# Helical minibinder against a translation elongation factor-like protein from Candidatus Micrarchaeota

Target (possibly one domain of a longer protein): MEKTEVGKVFNYFAKIGVAAINLTGDLKAGNRIYVESSEPFEQTVESMQIEHETVREAKAGDGIGMKMAKPCHKGNRIYKIVE

Starting binder, 94 residues: MSLEERVERYAERAARVARKHGIELTEEELRRWIREVLADPTSFIMGMPREFQNRLVDIADGEVDIDEQDEEFLRALEANIAKGLRVFRRRLAQ

Predicted starting complex, target first:
Amino acid sequence: MEKTEVGKVFNYFAKIGVAAINLTGDLKAGNRIYVESSEPFEQTVESMQIEHETVREAKAGDGIGMKMAKPCHKGNRIYKIVE
Amino acid sequence: MSLEERVERYAERAARVARKHGIELTEEELRRWIREVLADPTSFIMGMPREFQNRLVDIADGEVDIDEQDEEFLRALEANIAKGLRVFRRRLAQ
């Protein structure tokens, strides 16, 4: 599995299942990501929030909110799966 | 506090912010927006300064009330409500 680091979790809001993520690479709806948590998992990017906007694309440098399939924590790395 | 009591309280705050910021929305539109935010607060949380995001999650969950004496938080909350209402108003026009 080829993957490229595209972000790092800044915070995880467990009550609503949302990660706040600092991006260091580009991400689009439909991309597969690998979340390097204590129980690593993959998911498809369905939507992303930048402040009050739901976006389908986000760039390096953006802070995004994203619903996560499983829990994660501050510091966990996010990878985009290439293929 | 029940969901409807929270919607009423928060819609009243949103109405005050809307009037102050010249944002034209009906009472029903304000309640609709509040229900959307309470059902999925992600966008509203991401619009807050990071130091206030955890507190806002607890408020949205109903665990704590807004501290009416915390002026820094209240200013951030007002600004965030105004931003959210402008985005909502724009979506209604589309």

## The site and the starting interface

The structures and the effect of every substitution were computed: a structure prediction model's confidence in the interface stood in for binding, and nothing was measured.

The target offered a mostly stranded surface. F10, F13, V18, A20 and I64 gave it greasy patches, K15 and K67 positive charge, and E51 and E53 negative charge. K15, I16, E51 and H52 lay in loops.

The binder met it with three helices. In helix 3, P41, T42, I45 and M46 covered I16, V18, F13 and A20, while S43 and F44 lay against H52. In helix 4, R50 reached F10 and N22, Q53 and V57 covered F13, and D58 paired with K15. In helix 5, N80, K83, V87 and R90 handled H52 and E53. Two loop acids, D40 and E63, formed salt bridges with K67 and K15.

Each mutant was built on the reference, the best design so far, and replaced it only if predicted to bind better.

## N54D

N54, in helix 4 of the binder, hydrogen-bonded to target N11. The substitution kept the side chain's size but added a negative charge. Introducing N54D into the binder left its predicted affinity for the target about unchanged. D54 still hydrogen-bonded to N11, which probably explains the tolerance. The reference kept N54.

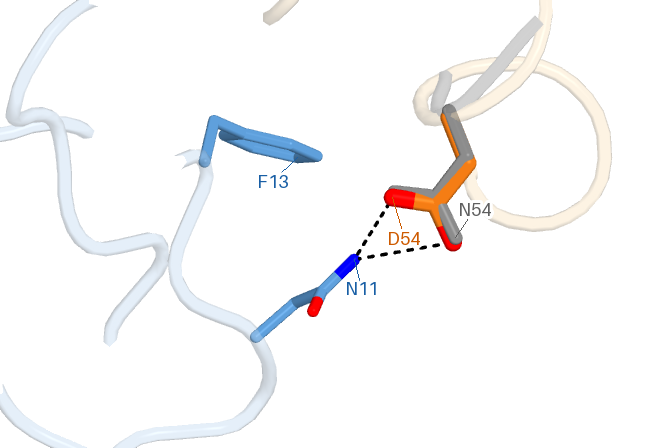
Binder N54D beside target N11 and F13, with the old side chain in gray, the new one in orange and the target in blue. Dashes in these pictures mark polar contacts in a single prediction; the text goes by what most predictions agree on, which may be fewer bonds.

## Q53V, V57L and N80M

Q53 and V57 both lay on target F13 from helix 4, and V57 also touched K15. N80, in helix 5, hydrogen-bonded to H52 through both its backbone and its side chain. For this binder, the three substitutions together were predicted to hinder binding severely. V53 stayed on F13, but L57 moved to K15 and I16. M80 kept only the backbone hydrogen bond and otherwise rested on H52, since methionine has no amide to offer. The D40–K67 salt bridge and R50's hydrogen bond to N22 also disappeared. The loss could not be assigned to any one change, and the reference stayed as it was.

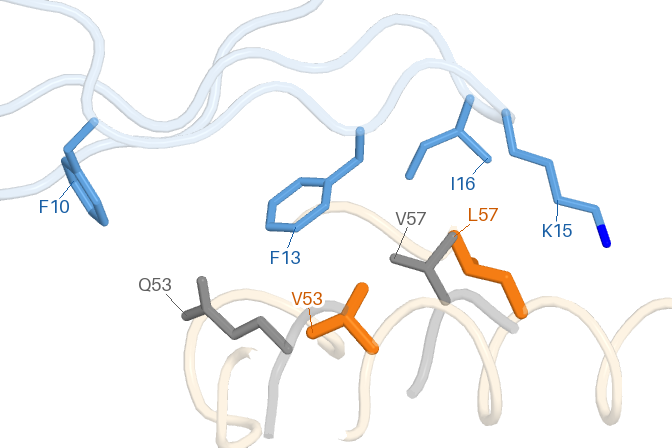
Binder Q53V and V57L near target F10, F13, K15 and I16.

## K83E

K83, in helix 5, lay against target H52, with the acidic E51 and E53 nearby. The substitution reversed its charge. Predicted affinity of the binder for the target following K83E, with the reference as comparison, was maintained. E83 still lay against H52, so this contact apparently did not depend on a positive charge. K83 was retained.

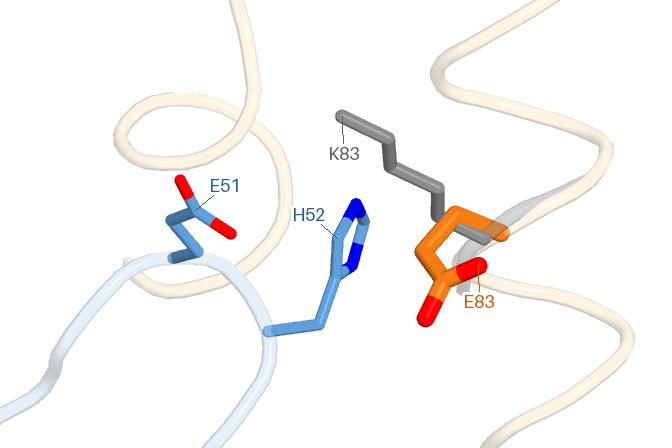
Binder K83E near target E51 and H52.

## F44Y, M46I and R90Y

F44 covered target H52. M46 reached A20, E51, I64 and G65, and R90, in helix 5, formed a salt bridge with E53. Introducing the three substitutions into the binder sharply decreased its predicted affinity for the target. Y44 still covered H52, but the shorter-reaching I46 kept only A20 and G65, and Y90 had no lasting contact. Tyrosine cannot replace arginine's positive charge opposite E53, a likely part of the loss, though the three effects were not separated. None was carried forward.

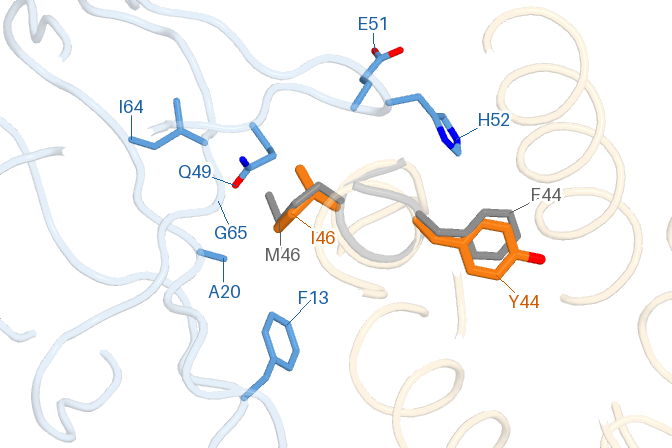
Binder F44Y and M46I near target A20, E51, H52, I64 and G65.

## G47K, R50N and N54M

G47, late in helix 3, only grazed target E51 and H52. R50 lay on F10 and hydrogen-bonded to N22, and N54 hydrogen-bonded to N11. For this binder, the triple substitution was predicted to be a severe hindrance. The model settled on no reliable placement, so the new contacts could not be read. N50 is shorter than arginine and uncharged, and M54 cannot hydrogen-bond through its side chain as asparagine does; either may have contributed. The reference was unchanged.

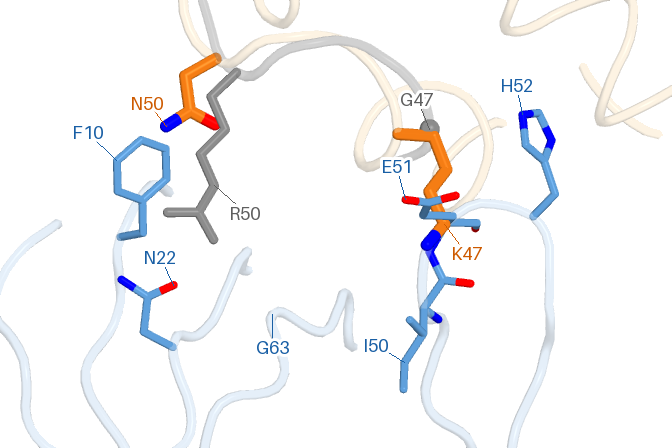
Binder G47K and R50N, laid onto the earlier design's pose, near target F10, N22, E51 and H52.

## T42Y

T42, in helix 3, sat on target V18 and Q49. The substitution put a large aromatic ring in place of a small side chain. Predicted affinity of the binder for the target following T42Y, relative to the reference, decreased greatly. This happened despite more contacts: Y42 also covered G65, M66 and K67, its side chain hydrogen-bonded to the backbone of G65 and M66, and S43 gained a hydrogen bond to Q49. The ring was perhaps too bulky for this spot, a cost that a contact list would not show. T42 stayed.

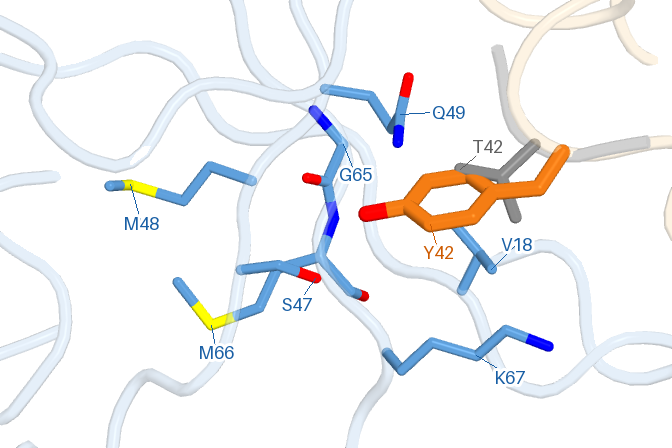
Binder T42Y against target V18, Q49, G65, M66 and K67.

## R50T

R50 lay along target F10 and hydrogen-bonded to N22. Threonine is much shorter and carries no charge. Introducing R50T into the binder decreased its predicted affinity for the target. T50 only brushed F10 and lost N22, while N54's hydrogen bond to N11 and D61's contact with K15 also went. The shorter side chain probably could not span the same distance. R50 was kept.

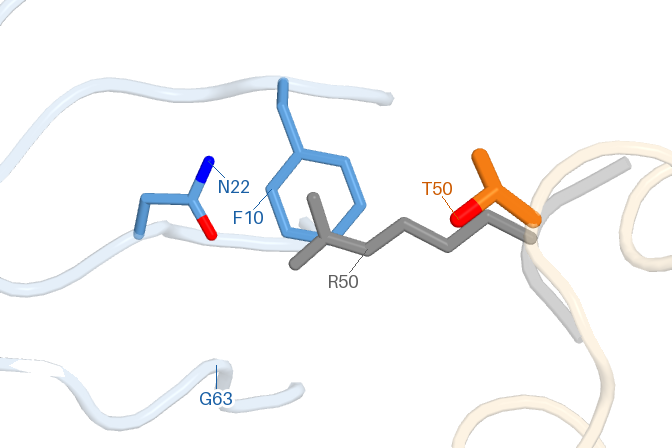
Binder R50T near target F10 and N22.

## N54M, E63K and N80F

N54 hydrogen-bonded to target N11, the loop residue E63 formed a salt bridge with K15, and N80 hydrogen-bonded to H52 through backbone and side chain. For this binder, the combination was predicted to hinder binding severely. The model gave no dependable pose, so individual contacts could not be compared. E63K would set a positive charge where an acid had faced K15, and repulsion there is a plausible contributor. The other two changes may have mattered as much. All three were dropped.

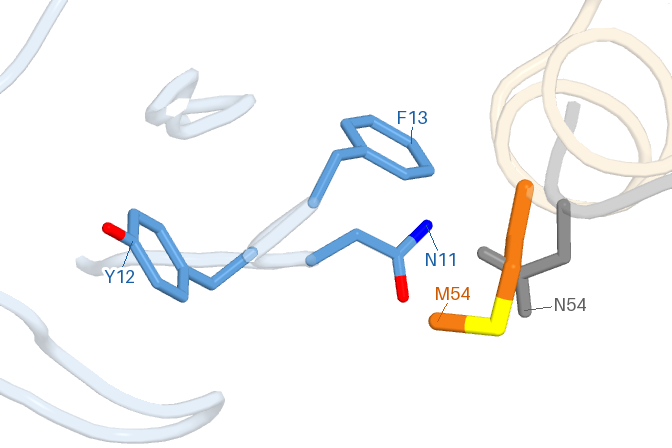
Binder N54M near target N11 and F13.

## R50P

The same arginine, still on target F10 and N22 in the reference, was replaced by proline. Predicted affinity of the binder for the target following R50P, with the reference as comparison, decreased. P50 made no lasting contact, although N54 now also touched F13. Like threonine, proline has neither arginine's length nor its charge, which likely accounts for the lost contacts. The reference still carried R50.

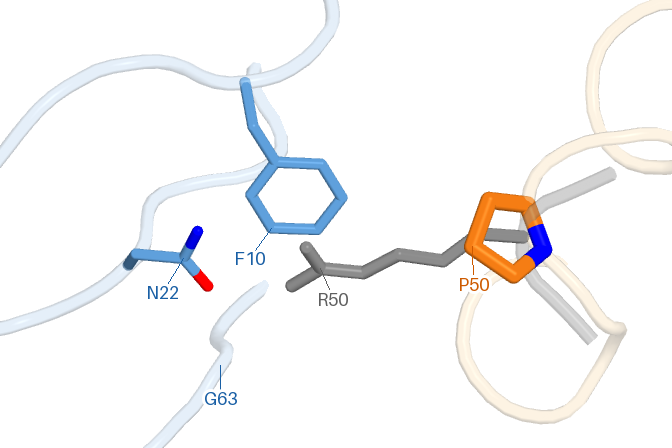
Binder R50P near target F10 and N22.

## S43Y

S43, a small residue in helix 3, rested against target H52. Introducing S43Y into the binder sharply decreased its predicted affinity for the target. Y43 touched Q49 as well as H52, so missing contacts did not explain the drop. As with T42Y, the added bulk may have been the problem. S43 remained.

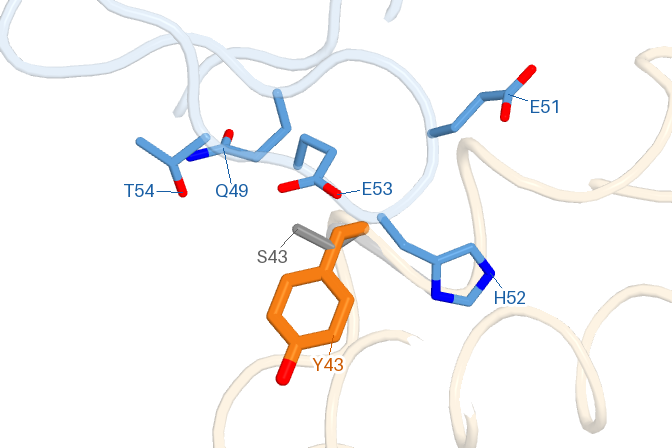
Binder S43Y near target Q49, E51 and H52.

## I45V

I45, in helix 3, packed against target F13. The substitution removed one methylene group and stayed hydrophobic. For this binder, I45V was predicted to help binding. V45 covered F13 just as I45 had, so the contacts did not explain the gain; a slightly easier fit is possible. The mutant became the reference, and V45 was carried forward.

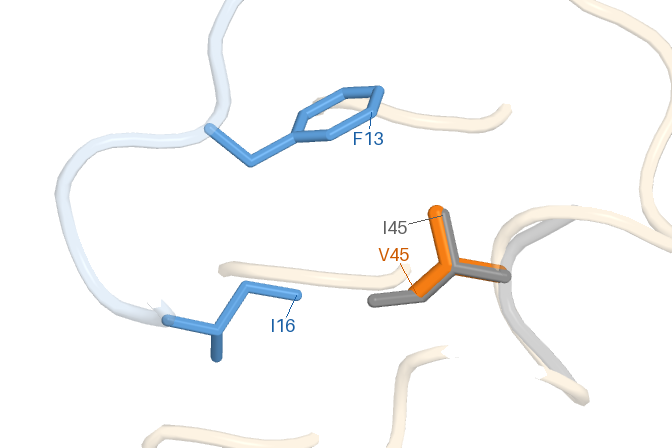
Binder I45V against target F13, with I16 nearby.

## S43G, L56V and D61L

S43 rested on target H52. L56, in helix 4, had no lasting target contact, and D61, further along that helix, lay against K15. Predicted affinity of the binder for the target following these three substitutions, relative to the reference, increased. G43 only grazed Q49, E51 and H52, and V56 still touched nothing on the target. L61 covered K15 and gained I16, a hydrophobic match that may have helped, though the credit could not be divided. T42 now also reached G65, while M46 lost E51 and V57 lost K15. All three substitutions joined V45 in the new reference.

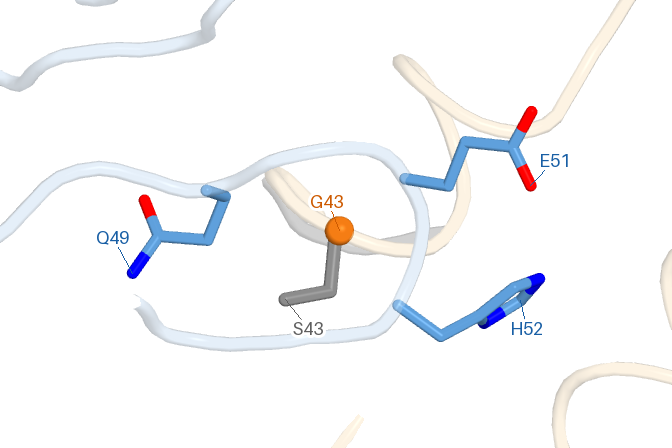
Binder S43G near target Q49, E51 and H52.

## T42F

In the new reference, T42 covered target V18, Q49 and G65. Phenylalanine brought a large ring again, this time without a hydroxyl. Introducing T42F into the binder sharply decreased its predicted affinity for the target. F42 spread onto M66 and K67, and M46 regained E51, yet these extra contacts brought no predicted benefit. Since tyrosine had fared similarly, the size of the ring is a likelier cause than the hydroxyl. T42 stayed.

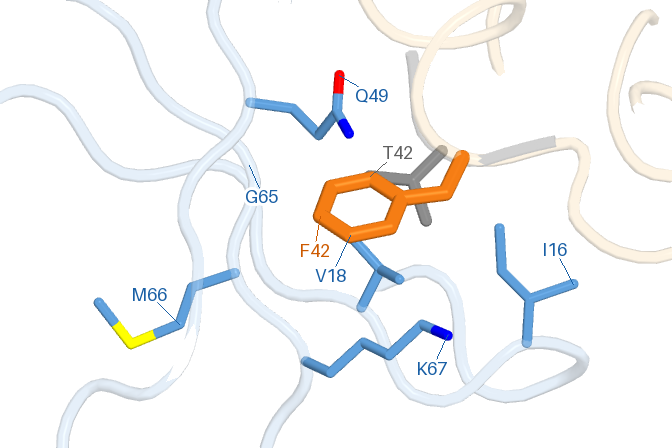
Binder T42F against target V18, Q49, G65, M66 and K67.

## F44R, K83F and G84R

F44 covered target H52. K83 also lay on H52 and, in this reference, formed a salt bridge with E51, while G84 only grazed H52. For this binder, the three substitutions together were predicted to hinder binding severely. No trustworthy pose emerged, so the new contacts were unknown. K83F removed the charge that had paired with E51, one possible factor among three. The reference was unchanged.

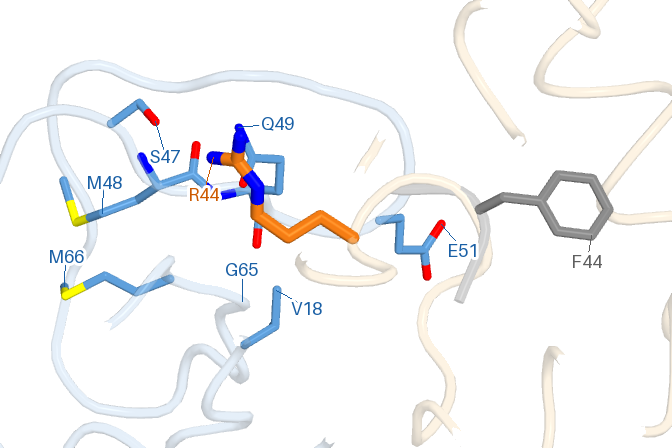
Binder F44R, laid onto the earlier design's pose, near target Q49, E51 and G65.

## L61M

L61, part of the current reference, covered target K15 and I16. Methionine is also hydrophobic, but more flexible. Predicted affinity of the binder for the target following L61M, with the reference as comparison, was roughly maintained. M61 touched K15 and I16 only lightly, while V57 regained K15, which may have compensated. L61 was kept.

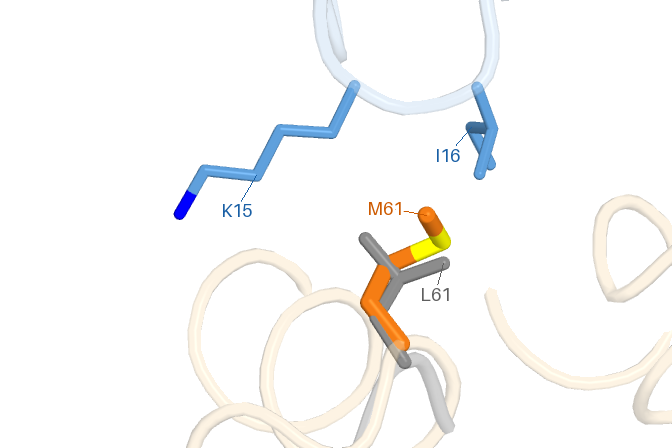
Binder L61M near target K15 and I16.

## R50L, V57A and L61K

R50 lay on target F10 and hydrogen-bonded to N22, V57 covered F13 and I16, and L61 covered K15 and I16. Introducing the three substitutions into the binder sharply decreased its predicted affinity for the target. L50 kept F10 but lost N22, the smaller A57 kept only F13, and K61 still touched K15 and I16. The D40–K67 salt bridge was lost too. K61 brought a positive charge up to K15, which was probably unfavorable, but the shares of the three were not separable. None was adopted.

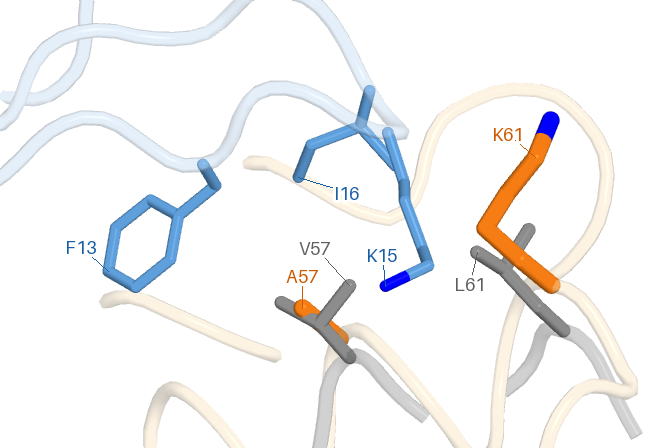
Binder V57A and L61K near target F13, K15 and I16.

## F44R, E63L and V87L

F44 covered target H52, E63 touched K15 and formed a salt bridge with it, and V87, in helix 5, covered H52 and E53. For this binder, the combination was predicted to be a severe hindrance. The whole pose shifted. R44 scarcely met H52, L63 touched K15 without the salt bridge, and L87 kept only E53. N80's hydrogen bonds to H52 and D40's salt bridge with K67 vanished. Leucine cannot supply the charge E63 had offered K15, though that alone need not explain the shift. The reference stood.

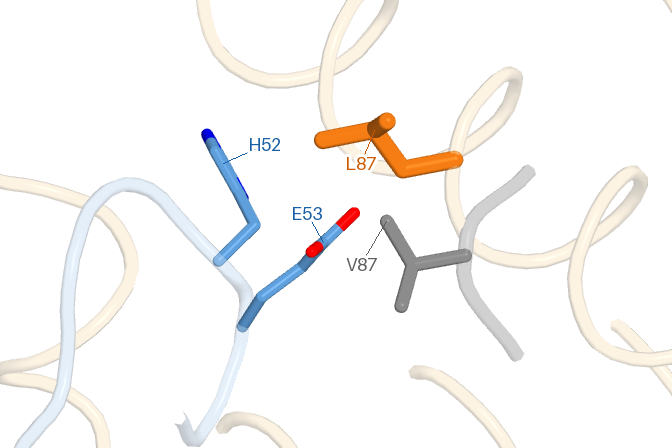
Binder V87L near target H52 and E53.

## The final design

The last reference was the best design overall. It carried S43G, I45V, L56V and D61L, and its predicted affinity was far above that of the starting binder.

Final binder: MSLEERVERYAERAARVARKHGIELTEEELRRWIREVLADPTGFVMGMPREFQNRVVDIALGEVDIDEQDEEFLRALEANIAKGLRVFRRRLAQ

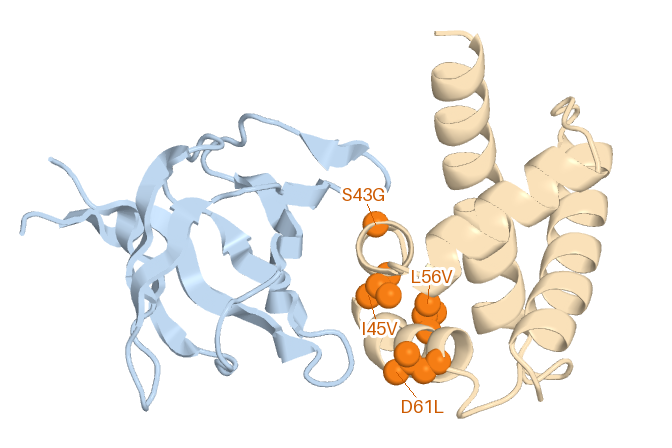
The whole final complex, with the target in pale blue, the binder in pale orange, and side chains that differ from the start as orange spheres.

## What this target wants from a binder

The predictions favor a snug helix 3. Position 42 should stay small, since both large aromatics were heavily penalized there despite added contacts. Position 43 also disfavored tyrosine; glycine was accepted, but only tested alongside other changes. Valine at 45 suited F13 better than isoleucine. F44 and M46 are worth keeping over H52 and the A20–G65 patch, though their replacements were tried only in combinations.

In helix 4, arginine at 50 is the clearest requirement: threonine and proline each weakened predicted binding on their own, and asparagine and leucine appeared only in failing groups. Position 54 accepted asparagine or aspartate opposite N11. Position 61 accepted leucine or methionine beside K15 and I16, and lysine there is best avoided, although it was never tested alone.

Charge should complement the target: acids at 40, 58 and 63 for K67 and K15, and arginine at 90 for E53. This rests on the modelled salt bridges and on combined substitutions, not on isolated tests. Position 83 is less settled, because glutamate was tolerated in the starting design but not retried once K83 paired with E51. N80 and V87 are best left alone around H52, with the same caution about grouped changes.

More contact did not reliably mean better predicted binding here. Fit and matched charge were the safer guides.